# Antibody Fv variants against a DUF1127 protein

A helical arginine, touched by both antibody chains, marked the binding site on the target, a DUF1127 domain-containing protein from Rhodobacterales. Around it lay a tryptophan, several tyrosines and more charged residues. All structures and binding effects described here were computed, not measured in a laboratory.

Target sequence: MTLSNILHVPFAENRFDAFRQEMRARYGAWKVYRQTRDELGALSDRELNDLGLHRSGIRAVALEAAYGN

Starting Fv: VH: EVQLVESGGGLVQPGGSLRLSCAASGFTFSDYEMNWVRQAPGKGLEWVGEIGNKAYRYTTHYAESVKGRFTISRDDSKNSLYLQMNSLKTEDTAVYYCARTPPEPAPPGVTLDNAMPWGQGTTVTVSS VL: DIVMTQTPLSLSVTPGQPASISCKSSQSIKNYISGTSLNWVLQKPGQSPQRLIYEISKRDSGVPDRFSGSGSGTDFTLKISRVEAEDVGVYYCMQNSTQWTFGQGTKLEIK

A model of the two together, with the target as the first chain:
Amino acid sequence: MTLSNILHVPFAENRFDAFRQEMRARYGAWKVYRQTRDELGALSDRELNDLGLHRSGIRAVALEAAYGN
Amino acid sequence: EVQLVESGGGLVQPGGSLRLSCAASGFTFSDYEMNWVRQAPGKGLEWVGEIGNKAYRYTTHYAESVKGRFTISRDDSKNSLYLQMNSLKTEDTAVYYCARTPPEPAPPGVTLDNAMPWGQGTTVTVSS
Amino acid sequence: DIVMTQTPLSLSVTPGQPASISCKSSQSIKNYISGTSLNWVLQKPGQSPQRLIYEISKRDSGVPDRFSGSGSGTDFTLKISRVEAEDVGVYYCMQNSTQWTFGQGTKLEIK
Repeated sequence: MTLSNILHVPFAENRFDAFRQEMRARYGAWKVYRQTRDELGALSDRELNDLGLHRSGIRAVALEAAYGN
Repeated sequence: EVQLVESGGGLVQPGGSLRLSCAASGFTFSDYEMNWVRQAPGKGLEWVGEIGNKAYRYTTHYAESVKGRFTISRDDSKNSLYLQMNSLKTEDTAVYYCARTPPEPAPPGVTLDNAMPWGQGTTVTVSS
Repeated sequence: DIVMTQTPLSLSVTPGQPASISCKSSQSIKNYISGTSLNWVLQKPGQSPQRLIYEISKRDSGVPDRFSGSGSGTDFTLKISRVEAEDVGVYYCMQNSTQWTFGQGTKLEIK
């Protein structure tokens, strides 16, 4: 039994923790998408125009906010 | 099974009007934005326009070549998409397809119906 | 609008040989989830268009693994590792991150 074997993290636990972290990050991104879409969607056409947006552009803006980075 | 079926094509004279329909089945039509795409004989695919669902307040957007002449509408209760074509020109001669957007993003663990179904098309001929 | 430029516009390939089609966009195409990104569409002779690849590199159900997509930013590629007779048709790249735009199409023929 070598020292390197003693220091190894169990493979299954390490992968499970990484999986949970990725799922939490994906859930966070999805929340940003929905919040952005819903907040912009709740604006009037005039309010959107004041932001330099059109209602047809809400999907692209929400996708960029959530997944663009 | 997801299906889109276009209808209403035919022969029409320049300056005339025609209304195309697209019947949807096998999915929750009201959850999706919808598109019209056309293909002139021997040419490539050209996007015609889109209509949003309720989340986007049914807003429409059109290619410059058809703006002001074509109107897209939908009836979610009938699972139907429409294209009203007015002031038709010979260059509007094409096969017209309806096509579904991908679904809205979903939280992790939710299975998305990510198919992009196309209909079989309906032919519009604008000729004297 | 995002302009999509395909090369070549026509491709004649001996059966069993590889084929490669390039698509360049006028603006960067982000790889969003949910199929909102760069796609490849095939129109076989006499048929309606059908999507092959979504999100740059993901194959649709039933698409053989000899089809592969790659790329990022403004430069994308569709590869067919071994062309078969059933692969003839016109291949379009298409972006749907904004209002849809298509490349001009690449006609694939068997020689």

Residues are numbered sequentially along each chain, not by an antibody scheme. At the start, that arginine, target R59, formed salt bridges with heavy-chain E33 and E104. CDR-H3 lay along target Y27, W30 and Y33, while CDR-L1 covered target L63, E64 and Y67. Each mutant was made from, and compared with, the best design so far, called the incumbent.

## 1. Heavy-chain R57→D and light-chain K30→N

Heavy-chain R57 in CDR-H2 hydrogen-bonded to the backbone of target G41 and lay against target R55, despite their like charges. Light-chain K30 in CDR-L1 made a salt bridge with target E64 and a hydrogen bond to the backbone of target G68.

Predicted binding was weaker, and the starting design remained the incumbent. The mutant could not be placed reliably on the target. Both shorter side chains may have fallen short of their polar partners, but their effects could not be separated.

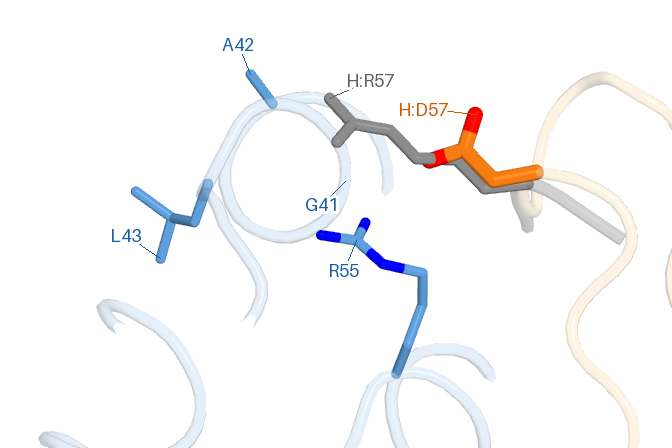
Heavy-chain R57→D overlaid on the earlier design's pose, with the old side chain gray, the new one orange, and target G41, A42, L43 and R55 blue. Only one of the repeated predictions is pictured each time, with dashes for its possible hydrogen bonds; some don't hold up in repeat predictions, and the text doesn't count them.

## 2. Heavy-chain P105→Y and light-chain I33→F

Heavy-chain P105 in CDR-H3 rested against target Y33 and Y67, and its backbone hydrogen-bonded to target W30. Light-chain I33 in CDR-L1 also touched target Y67.

This mutant scored below the incumbent and was dropped. Its binding geometry was uncertain. Two added aromatic rings may have crowded target Y67, or losing the proline may have loosened CDR-H3.

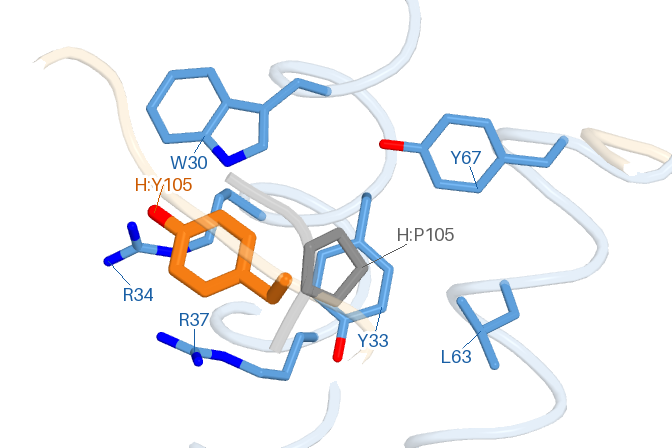
Heavy-chain P105→Y overlaid on the earlier design's pose, with target W30, Y33, R34, R37, L63 and Y67.

## 3. Light-chain S97→I

Light-chain S97, a small polar residue in CDR-L3, only grazed target A60.

Computed binding went up, and the mutant became the incumbent. Isoleucine also made only slight contact with target A60, but light-chain K30 and Y32 gained packing against target G68. The benefit may therefore have been indirect, with the larger hydrophobic side chain helping to seat neighbouring CDR-L1.

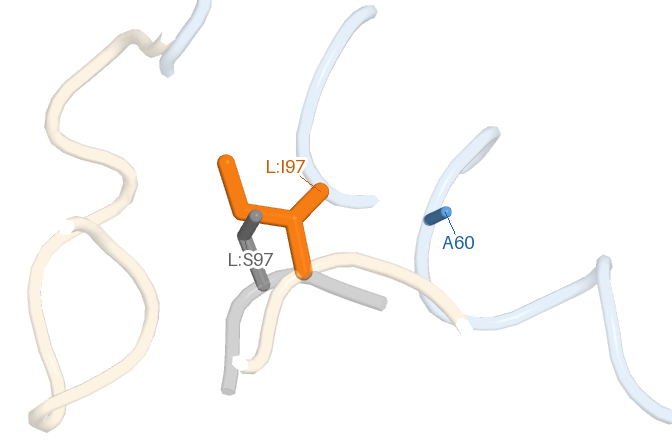
Light-chain S97→I beside target A60.

## 4. Light-chain T36→M

In the incumbent, light-chain T36 of CDR-L1 sat against target L63.

The edit was computed to be unfavorable and was not kept. Methionine reached target R59 as well as L63, but the heavy chain lost packing of Y56 on target I58, T59 on target S56 and P105 on target L63. The longer side chain probably acted as a wedge.

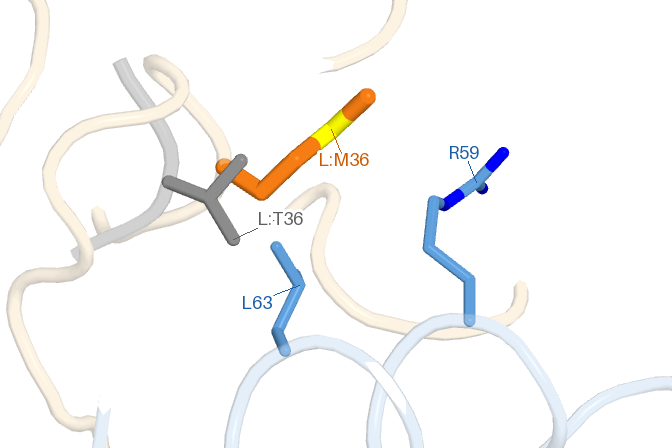
Light-chain T36→M with target R59 and L63.

## 5. Heavy-chain T59→R and light-chain Y32→W

Heavy-chain T59 in CDR-H2 touched target R55 and S56. Light-chain Y32 in CDR-L1 lay across target L63, E64, Y67 and G68 and hydrogen-bonded to that glutamate.

The mutant was a far poorer predicted binder, so the incumbent stood. No dependable model of the complex emerged. Tryptophan is bulkier than tyrosine and lacks its hydroxyl, while arginine would bring positive charge near target R55. Either could have contributed.

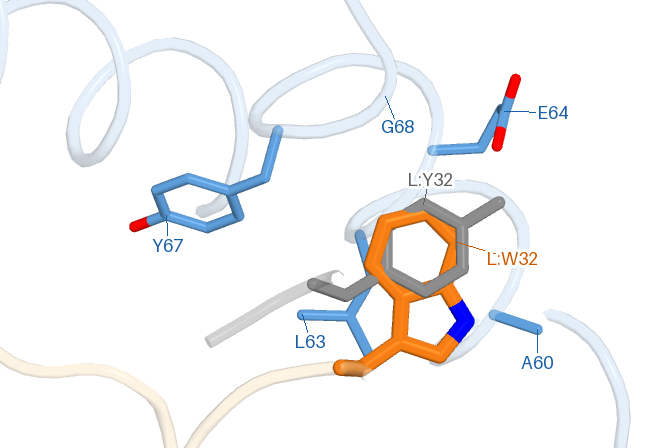
Light-chain Y32→W with target A60, L63, E64, Y67 and G68.

## 6. Heavy-chain P108→V

Heavy-chain P108 in CDR-H3 nestled against target M23, R26 and Y27.

Computed binding went down, and proline stayed. Valine still touched target M23 and R26 but no longer Y27, and heavy-chain T59 parted from target S56. A side chain that branches close to the backbone may have fitted this helical surface less well than the compact ring.

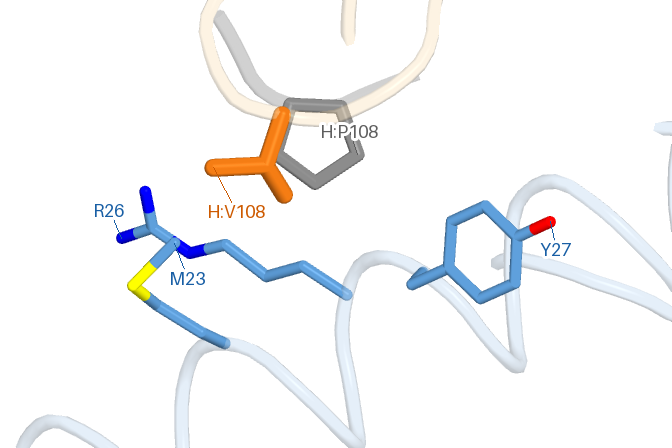
Heavy-chain P108→V with target M23, R26 and Y27.

## 7. Heavy-chain A106→P and light-chain T98→E

Both original residues made marginal contacts: heavy-chain A106 in CDR-H3 with target W30, and light-chain T98 in CDR-L3 with target A60.

The pair scored below the incumbent and was set aside. Glutamate packed against target A60, while proline only brushed target W30. In the heavy chain, R57 lost packing on target R55, T59 on target S56 and P107 on target Y27. These scattered losses suggested a shifted fit, which this mutant could not assign to either edit.

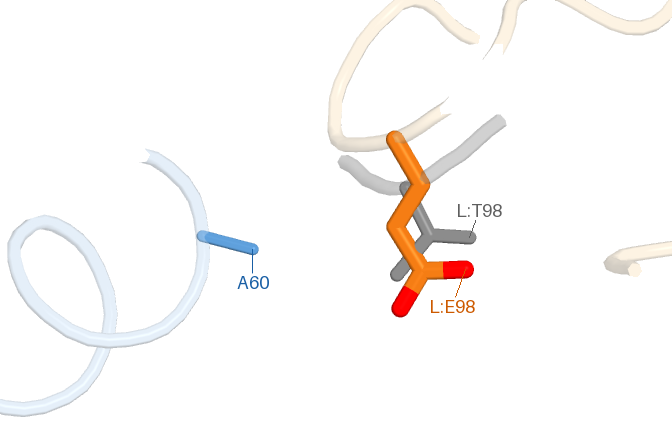
Light-chain T98→E beside target A60.

## 8. Heavy-chain T59→E and light-chain Y32→D

Acidic residues replaced heavy-chain T59, which touched target R55 and S56, and light-chain Y32, which covered target L63, E64, Y67 and G68.

Predicted binding was much weaker, and neither edit was kept. The mutant's contacts could not be assigned with confidence. Aspartate would remove the aromatic surface and put negative charge beside target E64, a plausible cost. However, both mutants that replaced this tyrosine also changed heavy-chain T59, so its role was not isolated.

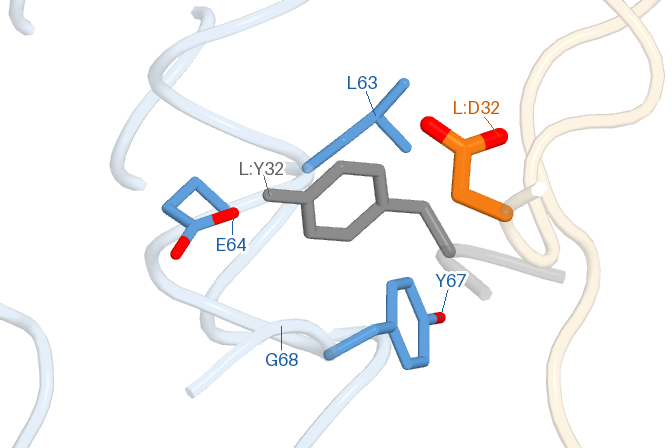
Light-chain Y32→D with target L63, E64, Y67 and G68.

## 9. Heavy-chain P108→L

Leucine replaced the CDR-H3 proline that contacted target M23, R26 and Y27.

Computed binding was essentially unchanged, and the incumbent was retained. Leucine touched target M23, and its backbone hydrogen-bonded to target R26. Heavy-chain P107 gained a backbone-to-backbone hydrogen bond with target Y27, while heavy-chain T59 and P105 lost contact with target S56 and L63, respectively. The new hydrogen bonds, absent with valine, may have offset the lost packing.

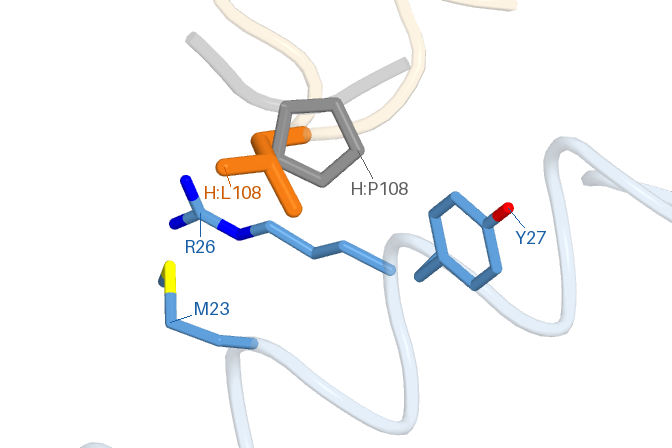
Heavy-chain P108→L with target M23, R26 and Y27.

## 10. Heavy-chain R57→E

This edit reversed the charge of heavy-chain R57, which sat close to target R55 and hydrogen-bonded to the backbone of target G41.

The mutant scored far below the incumbent and was discarded. How it would sit on the target was unclear. Glutamate cannot donate a side-chain hydrogen bond to a backbone carbonyl, so arginine's reach and bonding probably mattered more than any repulsion from target R55.

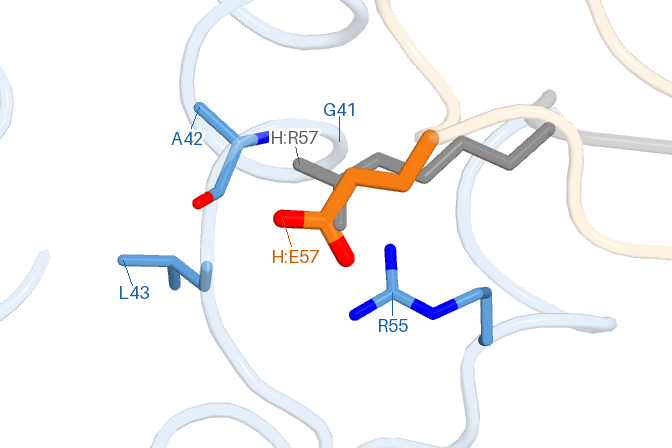
Heavy-chain R57→E with target G41, A42, L43 and R55.

## 11. Light-chain I33→P

Light-chain I33 in CDR-L1 leaned on target Y67.

The mutant was a better predicted binder and took over as incumbent. Proline kept the contact with target Y67, while light-chain Y32 lost its packing on target G68, so the contacts did not explain the gain. Proline rings often sit well on aromatic faces, and this one may also have steadied the loop.

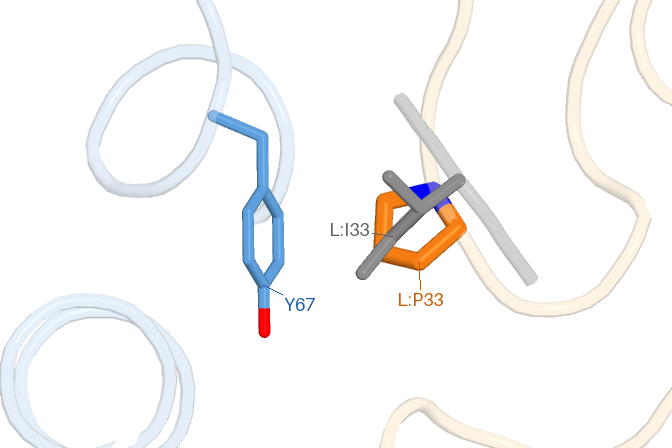
Light-chain I33→P beside target Y67.

## 12. Heavy-chain A106→P

Heavy-chain A106, in glancing contact with target W30, was now edited alone.

Predicted binding was weaker, leaving the incumbent in place. Proline made no fuller contact with target W30, and heavy-chain P107 lost its packing on target Y27, as in mutant 7. An unbroken run of prolines from heavy-chain 105 to 108 may have constrained the loop away from that tyrosine.

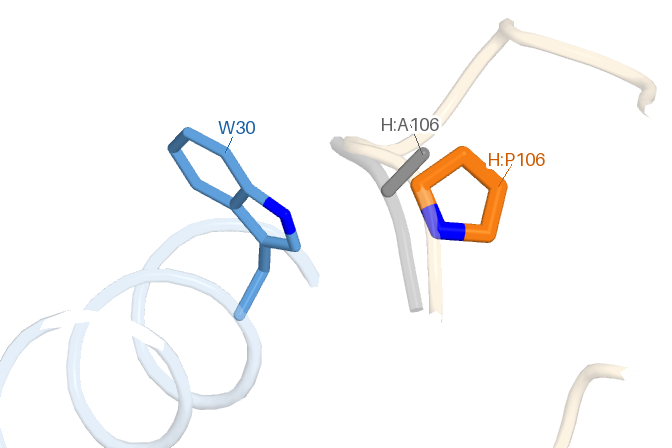
Heavy-chain A106→P beside target W30.

## 13. Heavy-chain P107→I

Heavy-chain P107 in CDR-H3 lay against the aromatic target residues Y27 and W30.

The mutant scored about level with the incumbent and was not carried forward. Isoleucine preserved both contacts, and heavy-chain P108 gained contact with target W30. This position seemed to need a nonpolar surface more than proline's particular backbone geometry.

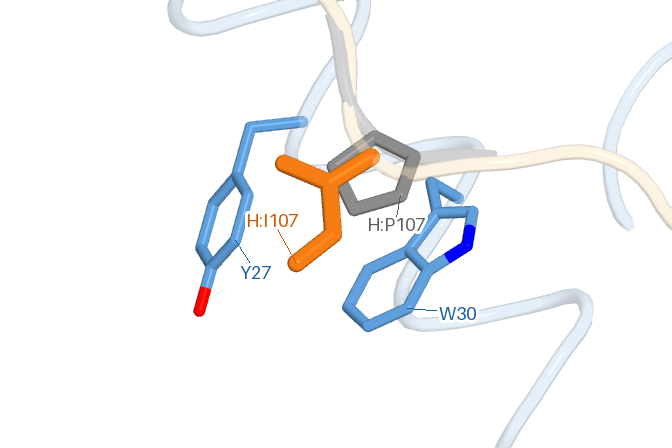
Heavy-chain P107→I with target Y27 and W30.

## 14. Heavy-chain T101→Q and A106→P

Both edits fell in CDR-H3, where heavy-chain T101 had no consistent target contact and heavy-chain A106 skimmed target W30.

Together they were computed to be favorable, and both entered the incumbent. Glutamine just reached target R59, and proline stayed marginal to target W30. Heavy-chain E50 gained a salt bridge with target R59, and heavy-chain A55 met target R37. Heavy-chain R57 left the like-charged target R55 and packed on target G41, while heavy-chain T59 lost contact with target S56.

Since the proline alone had been unfavorable in the same background, the gain appeared to depend on glutamine, perhaps through organizing the polar groups around target R59. Glutamine was not tried alone, so whether proline helped it remained open.

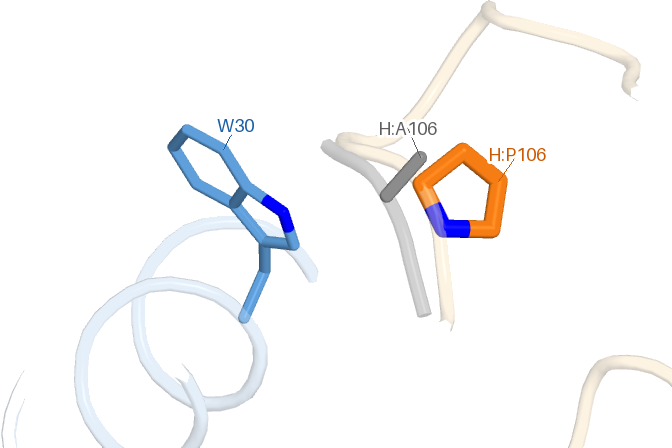
Heavy-chain A106→P with target W30.

## 15. Heavy-chain R57→I

Heavy-chain R57 now rested on target G41 and A42, still hydrogen-bonded to the glycine's backbone.

Computed binding went down sharply, and arginine was kept. Isoleucine retained only a faint contact with target G41. Like aspartate and glutamate, it is shorter than arginine and has no side-chain hydrogen-bond donor, which suggested a shared cause at this position.

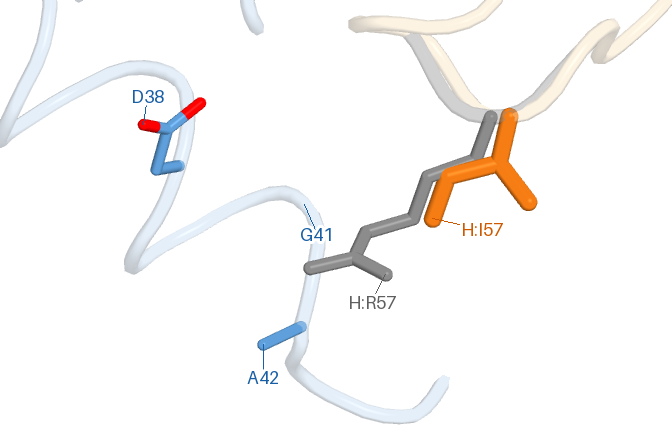
Heavy-chain R57→I with target D38, G41 and A42.

## 16. Heavy-chain E104→R

Heavy-chain E104 in CDR-H3 lay against target Y33 and R37, making a hydrogen bond to the first and a salt bridge with the second.

The reversal was computed to be strongly unfavorable and was rejected. The model gave no trustworthy placement for the mutant. Arginine probably turned attraction into repulsion in a patch made positive by target R37 and R59.

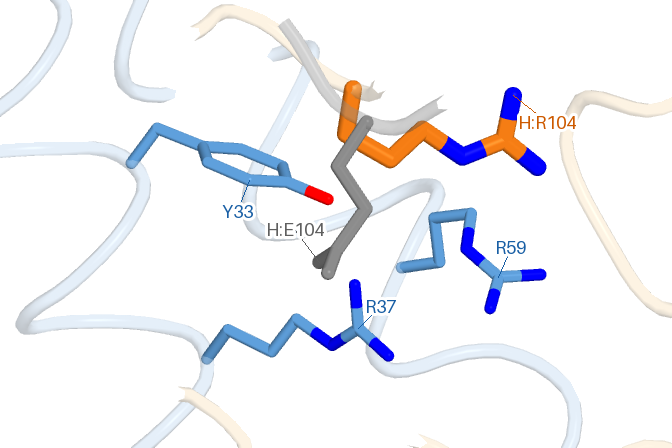
Heavy-chain E104→R with target Y33, R37 and R59.

## The final design

Mutant 14 was the best overall, carrying light-chain S97→I and I33→P with heavy-chain T101→Q and A106→P. Its predicted binding was far stronger than that of the start, and its interface was modelled with moderate confidence.

Final Fv: VH: EVQLVESGGGLVQPGGSLRLSCAASGFTFSDYEMNWVRQAPGKGLEWVGEIGNKAYRYTTHYAESVKGRFTISRDDSKNSLYLQMNSLKTEDTAVYYCARQPPEPPPPGVTLDNAMPWGQGTTVTVSS VL: DIVMTQTPLSLSVTPGQPASISCKSSQSIKNYPSGTSLNWVLQKPGQSPQRLIYEISKRDSGVPDRFSGSGSGTDFTLKISRVEAEDVGVYYCMQNITQWTFGQGTKLEIK

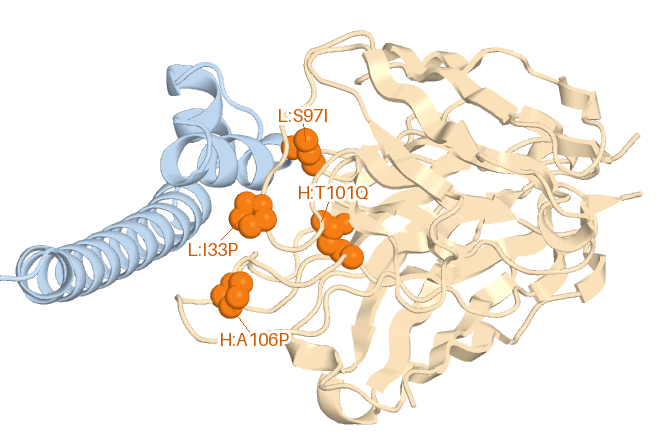
The final complex, with the target pale blue, the binder pale orange and the side chains that differ from the start shown as orange spheres.

## What this target wants from a binder

The predictions favored acidic side chains facing the target's arginines: heavy-chain E104 at target R37 and, judging by contacts alone, heavy-chain E33 and E50 at target R59. They also favored a long hydrogen-bond donor, arginine, at heavy-chain 57 to reach the backbone of target G41. Glutamine at heavy-chain 101 was favorable alongside proline at 106, which was unfavorable without it.

On the target's aromatic surfaces, the predictions favored nonpolar partners, notably proline at light-chain 33 against target Y67. Heavy-chain 107 accepted proline or isoleucine, and 108 accepted proline or leucine. Isoleucine was preferred to serine at light-chain 97, near target A60. Heavy-chain Y56 and P105 and light-chain K30 and Y32 also carried the modelled interface, though none was edited alone.

The predictions argued most strongly against positive charge at heavy-chain 104, glutamate or isoleucine at heavy-chain 57, and replacing light-chain Y32 together with heavy-chain T59. They also disfavored methionine at light-chain 36, valine at heavy-chain 108, and paired aromatic replacements at heavy-chain 105 and light-chain 33.